A binder for this site on a RidA family protein from Yersinia had to cover a chemically mixed surface. One helical face combined an exposed phenylalanine, small alanine and glycine residues, and charges of both signs, with largely polar loops alongside. Covering such a surface displaces water, so polar groups need new partners while nonpolar groups need a close fit. All structures and binding effects described here were computed, and none was measured.

Target sequence: MTELVLINSTSGQPPAGHYSHAVCAGGMVYLSGQLPVTAQGVALSQQPFDFQVRQVFANIEGILADCHCNLTSLVQVRVYLCDIALWPQFNVLYAEWLGPHKPARCVVPVPTLHHDLALEIEAVAMLPA

Starting binder sequence: SRQEEIERELMEALERLRELAEKVGGEEVDESVEGIVKAVEEGDMDALKKYFLEAKDVFAPVPADLYFAALRFINRARYYLLSKQ

The 85-residue minibinder met the target mainly through its third and fourth helices. Each mutant was made from the best design so far and compared with it.

## Mutant 1: Tyr79Arg

Tyr79, on the binder's fourth helix, lay against the target's Ala65, His68, Cys69 and Asn70. Tyr79Arg was predicted to diminish binding sharply. The mutant could not be placed reliably on the target, so its contacts were unknown. A flexible, charged chain was probably a poor substitute for a broad ring resting on four residues.

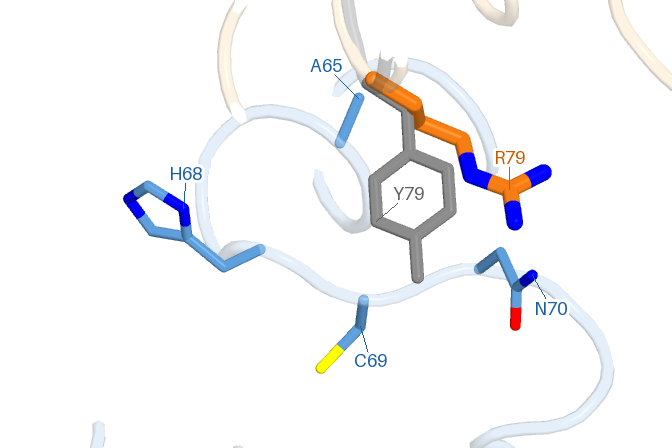
Tyr79Arg overlaid on the earlier pose near target Ala65, His68, Cys69 and Asn70, with the old side chain gray, the new one orange and target residues blue. Each close-up shows one of several predicted models, with close polar atoms joined by dashes; some don't hold up in repeat predictions, and the text doesn't count them.

## Mutant 2: Leu71Ala

Leu71Ala shortened a side chain in the middle of the same helix that rested on the target's Ala58. The result was a large predicted loss, with no trustworthy binding arrangement. Two facing methyl groups may have been too small to fill the space that leucine occupied.

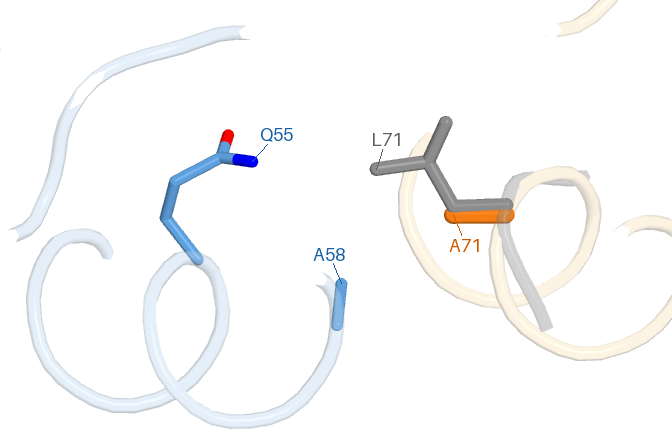
Leu71Ala beside target Gln55 and Ala58.

## Mutant 3: Lys49Glu

On the binder's third helix, Lys49 hydrogen-bonded to Thr10 and packed against Thr10 and Ser11 in a target loop. Reversing its charge with Lys49Glu was computed to be strongly unfavorable, and the model found no convincing complex. Glutamate is shorter and cannot donate a hydrogen bond, and either difference could have mattered.

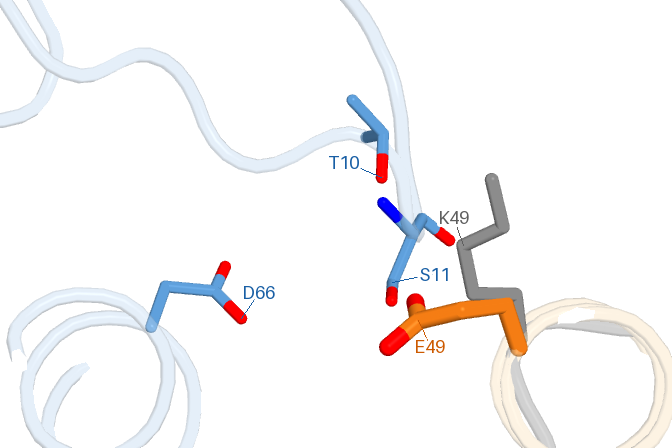
Lys49Glu overlaid on the earlier pose, with target Thr10, Ser11 and Asp66.

## Mutant 4: Arg2Phe

Arg2, on the binder's first helix, touched Pro128 near the end of the target chain. Arg2Phe left predicted binding about the same. Phenylalanine made no lasting target contact, and binder Lys49 no longer packed against target Ser11. Both lost contacts therefore seemed to contribute little.

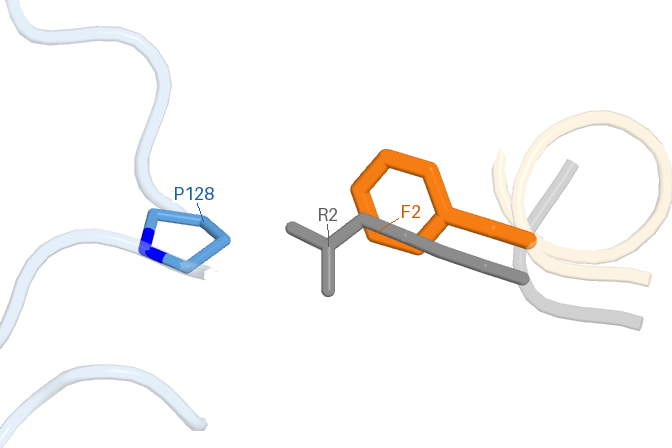
Arg2Phe with target Pro128.

## Mutant 5: Leu71Ser

Leu71Ser put a small polar residue in place of the leucine that covered target Ala58. It was predicted to diminish binding, though less severely than alanine. Serine only grazed Ala58, and binder Lys56 lost its contact with target Phe51. Missing nonpolar bulk could account for both losses, but the contacts did not explain why serine fared better than alanine.

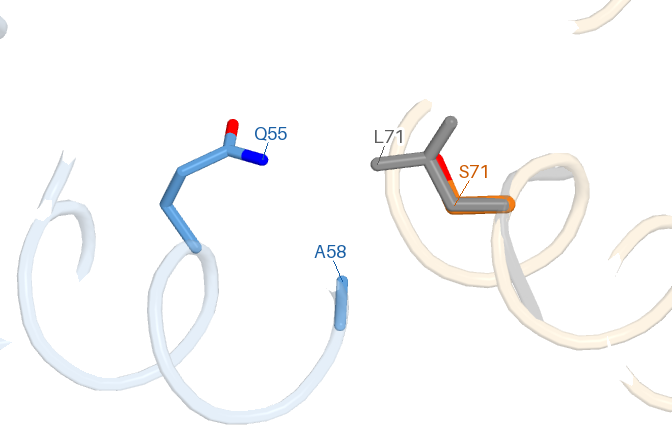
Leu71Ser next to target Gln55 and Ala58.

## Mutant 6: Lys49Leu

Lys49Leu replaced the binder's lysine at target Thr10 and Ser11 with a pure hydrocarbon side chain. A large predicted loss followed, and the binder's placement became uncertain. Since a neutral residue also fared badly, charge repulsion alone was an unlikely explanation at this position. Both replacements lacked lysine's reach and the amine that could bond to Thr10.

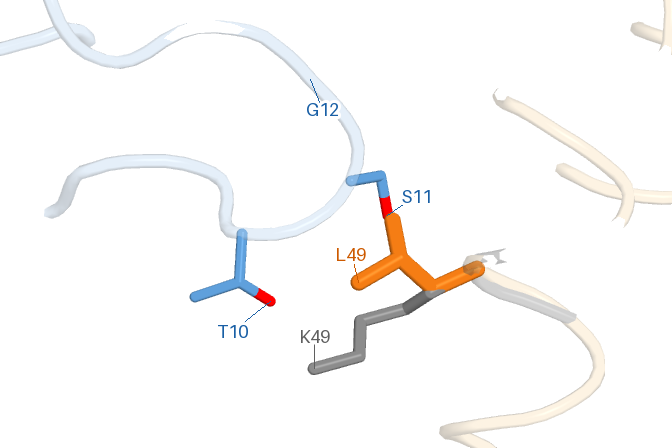
Lys49Leu superimposed on the earlier pose, with target Thr10, Ser11 and Gly12.

## Mutant 7: Arg78Glu

Arg78, on the binder's fourth helix, formed a salt bridge with target Asp66, packed against Gly62, and hydrogen-bonded to Ser11 and the Gly62 backbone. Arg78Glu was computed to be highly unfavorable. No dependable complex emerged, plausibly because glutamate removed the hydrogen-bond donors and would have brought a negative charge toward Asp66.

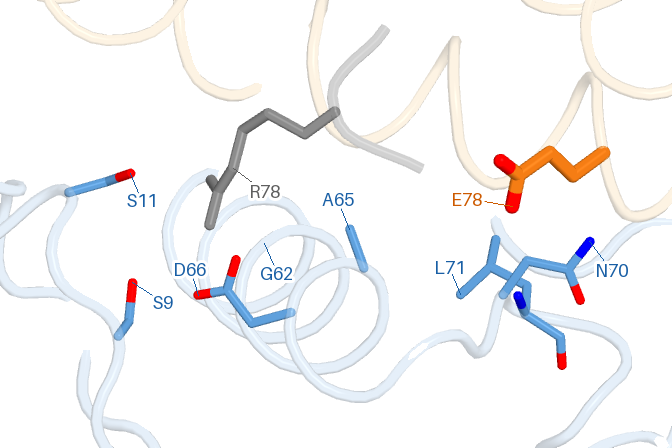
Arg78Glu overlaid on the earlier pose among target Ser9, Ser11, Gly62, Ala65, Asp66, Asn70 and Leu71.

## Mutant 8: Arg2Ile

Arg2Ile exchanged the binder's arginine at target Pro128 for a branched nonpolar residue. The predicted effect was essentially neutral. Like phenylalanine, isoleucine kept no consistent contact with the target, which reinforced the inference that this position was peripheral.

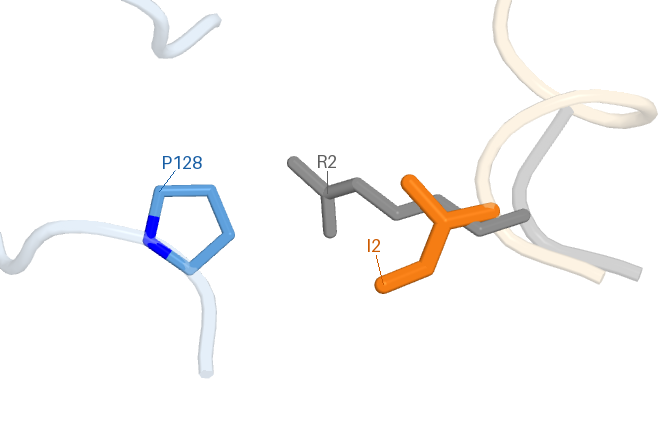
Arg2Ile with target Pro128.

## Mutant 9: Arg78His

Arg78His placed an imidazole where the binder's arginine had linked target Ser11, Gly62 and Asp66. This was predicted to diminish binding greatly, and no reliable geometry was obtained. Histidine can donate a hydrogen bond, but it is shorter and mostly uncharged at neutral pH. Together with the glutamate result, this suggested a need for a long, positive donor.

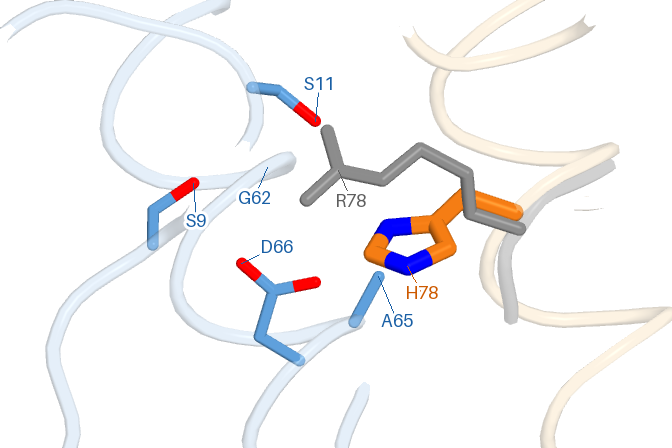
Arg78His on the earlier pose, with target Ser9, Ser11, Gly62, Ala65 and Asp66.

## Mutant 10: Phe68Ile

Phe68, on the binder's fourth helix, packed against target Phe51, Arg54 and Gln55. Phe68Ile brought a large predicted loss and left the binding arrangement unresolved. Nonpolar character alone was apparently insufficient. A flat ring can lie against aromatic, guanidinium and amide groups in ways that isoleucine cannot, and branching next to the backbone also suits a helix less well.

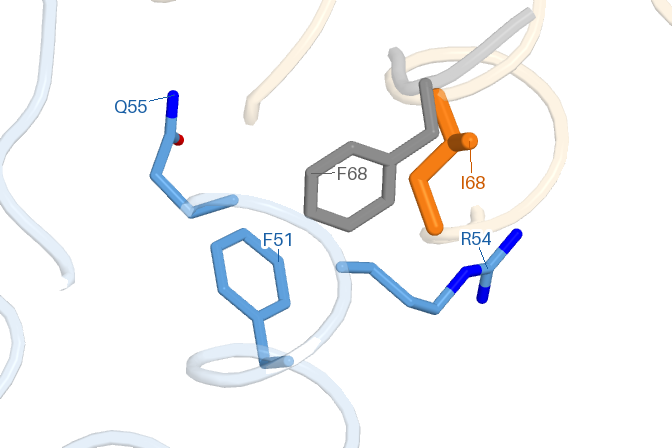
Phe68Ile overlaid on the earlier pose beside target Phe51, Arg54 and Gln55.

## Mutant 11: Tyr79His

Tyr79His put a smaller ring in place of the binder's tyrosine over target Ala65, His68, Cys69 and Asn70. The change was computed to be very unfavorable, with no credible placement of the binder. Both histidine and arginine lack tyrosine's large, mostly nonpolar face, which this patch may have required.

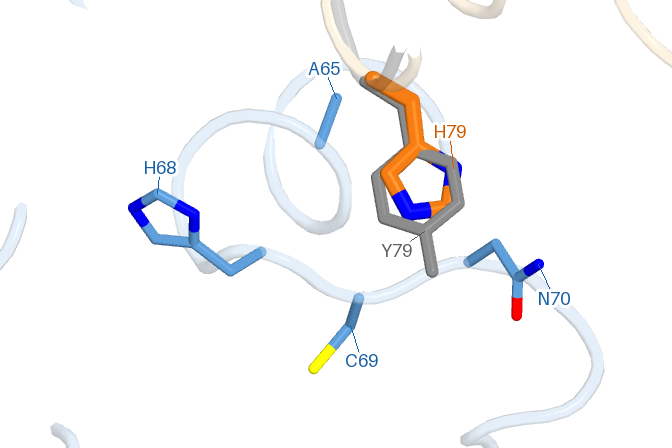
Tyr79His superimposed on the earlier pose, with target Ala65, His68, Cys69 and Asn70.

## Mutant 12: Glu54Asp

Glu54, on the binder's third helix, only brushed target Gln40. Shortening it with Glu54Asp made no appreciable difference to predicted binding. Aspartate kept both the charge and the glancing contact, so the interface probably had little to lose or gain.

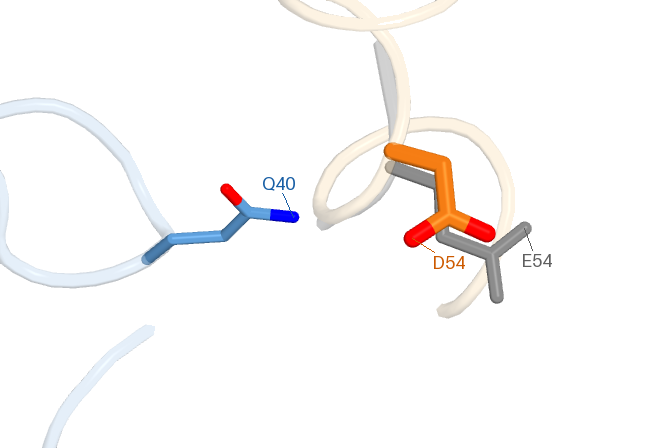
Glu54Asp near target Gln40.

## Mutant 13: Lys56Tyr

Lys56, also on the binder's third helix, packed against target Phe51 alone. Lys56Tyr was predicted to boost binding. Tyrosine kept that contact, added packing against Thr38 and Leu44, and hydrogen-bonded to Gln47. Its two-part chemistry likely suited the spot, with a ring for the nonpolar surfaces and a hydroxyl for the neighboring amide. This mutant became the best design so far, and Tyr56 was carried forward.

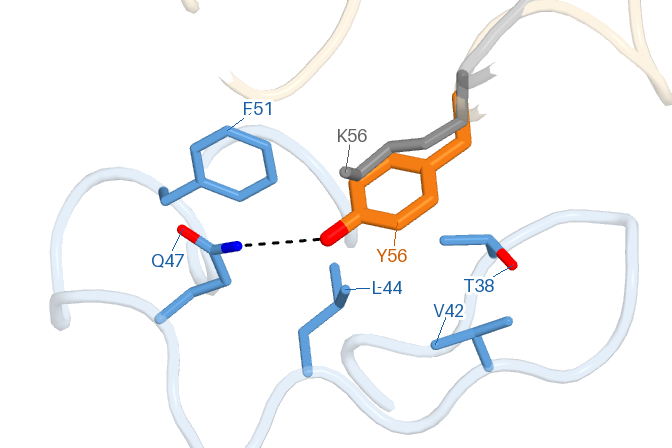
Lys56Tyr among target Thr38, Val42, Leu44, Gln47 and Phe51.

## Mutant 14: Val62Lys

Val62 sat in the loop between the binder's third and fourth helices and had no persistent contact with the target. Val62Lys produced a large predicted gain. Lysine made no persistent contact either, and binder Leu82 lost its packing against target His68, so the contacts did not explain the gain. An effect on the loop's shape or the binder's overall charge was possible but untested. The best design so far now carried Lys56Tyr/Val62Lys.

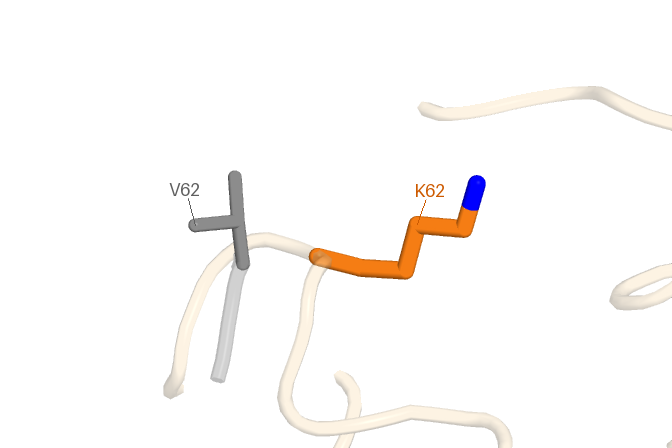
Val62Lys, with no target residue close enough to be drawn.

## Mutant 15: Leu71Lys

Leu71Lys introduced a long, charged chain where the binder's leucine met target Ala58. It was computed to be strongly unfavorable. Lysine still packed against Ala58, and binder Arg78 gained a hydrogen bond to target Ser9, but binder Tyr67 lost its packing against target Gln55. Keeping a contact evidently did not mean keeping its value, perhaps because a charge is costly to bury. All three replacements tried here lacked leucine's branched nonpolar bulk.

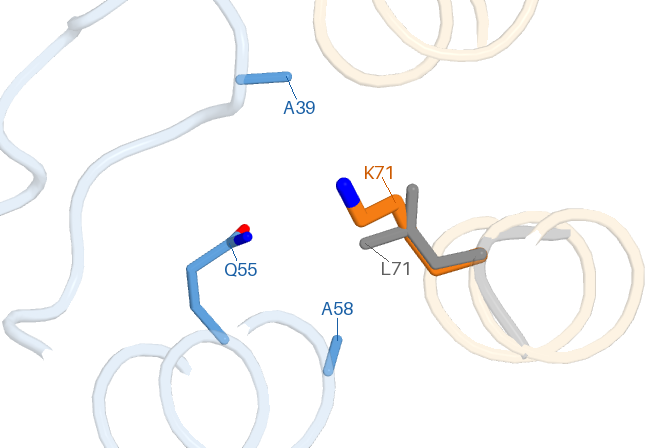
Leu71Lys with target Ala39, Gln55 and Ala58.

## Mutant 16: Leu53Glu

Leu53, on the binder's third helix, packed against target Ala39 and Gln40 and shared a backbone hydrogen bond with Gln40. With Leu53Glu, predicted binding was roughly unchanged, and the mutation was not kept. Glutamate retained the Ala39 contact and the backbone bond, while packing against Gln40 disappeared, as did that of binder Lys49 against target Ser11. A bond made through the backbone can survive a side-chain swap, which may explain the tolerance.

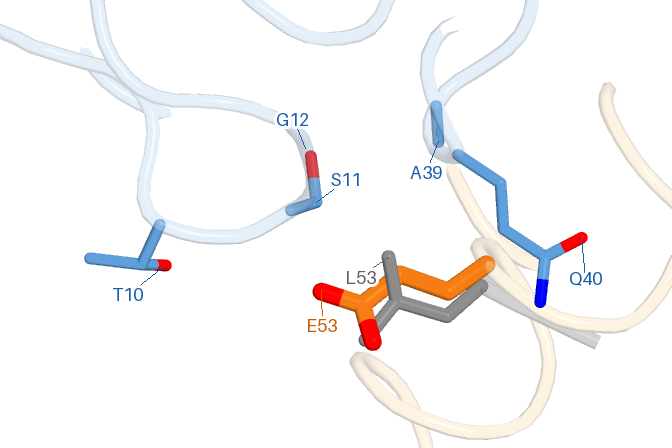
Leu53Glu with target Thr10, Ser11, Gly12, Ala39 and Gln40.

## The resulting design

The best design overall was Lys56Tyr/Val62Lys, which showed a large predicted gain over the start and a confidently modelled interface.

Final binder sequence: SRQEEIERELMEALERLRELAEKVGGEEVDESVEGIVKAVEEGDMDALKKYFLEAYDVFAPKPADLYFAALRFINRARYYLLSKQ

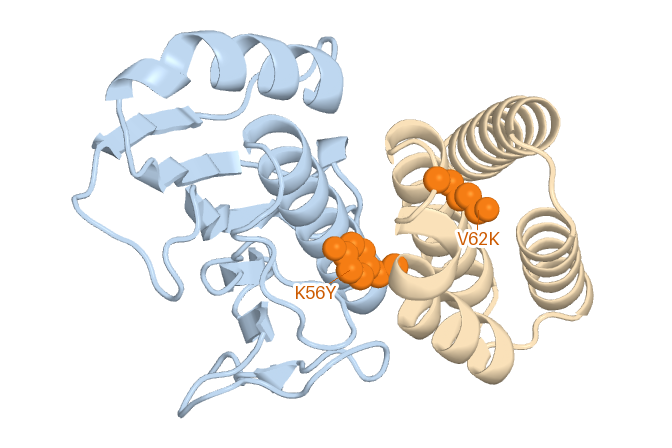
The whole final complex, with the target pale blue, the binder pale orange and the side chains that differ from the start as orange spheres.

## What the predictions favored

Along the binder's fourth helix, the predictions favored an aromatic ring at position 68 against target Phe51, Arg54 and Gln55, and leucine at 71 over Ala58. They also favored arginine at 78 for Asp66 and the Gly62 backbone, and tyrosine at 79 over Ala65, His68, Cys69 and Asn70. On the third helix, they favored lysine at 49 for target Thr10 and tyrosine at 56 for Thr38, Leu44, Gln47 and Phe51. Lysine was preferred to valine at loop position 62, for reasons that remained unclear.

Other contacts were present in both the starting and final models but were never tested by mutation. These included salt bridges from binder Asp65 and Arg72 to target Arg54 and Glu61, and hydrogen bonds from binder Asp57, Tyr67 and Asn75 to target Gln40, Gln55 and the Ala58 backbone, respectively.

Binder positions 2, 53 and 54 tolerated the changes tried. The predictions argued against removing the long positive donors at 49 and 78, trading the large rings at 68 and 79 for smaller or nonaromatic groups, and putting a small or charged residue at 71.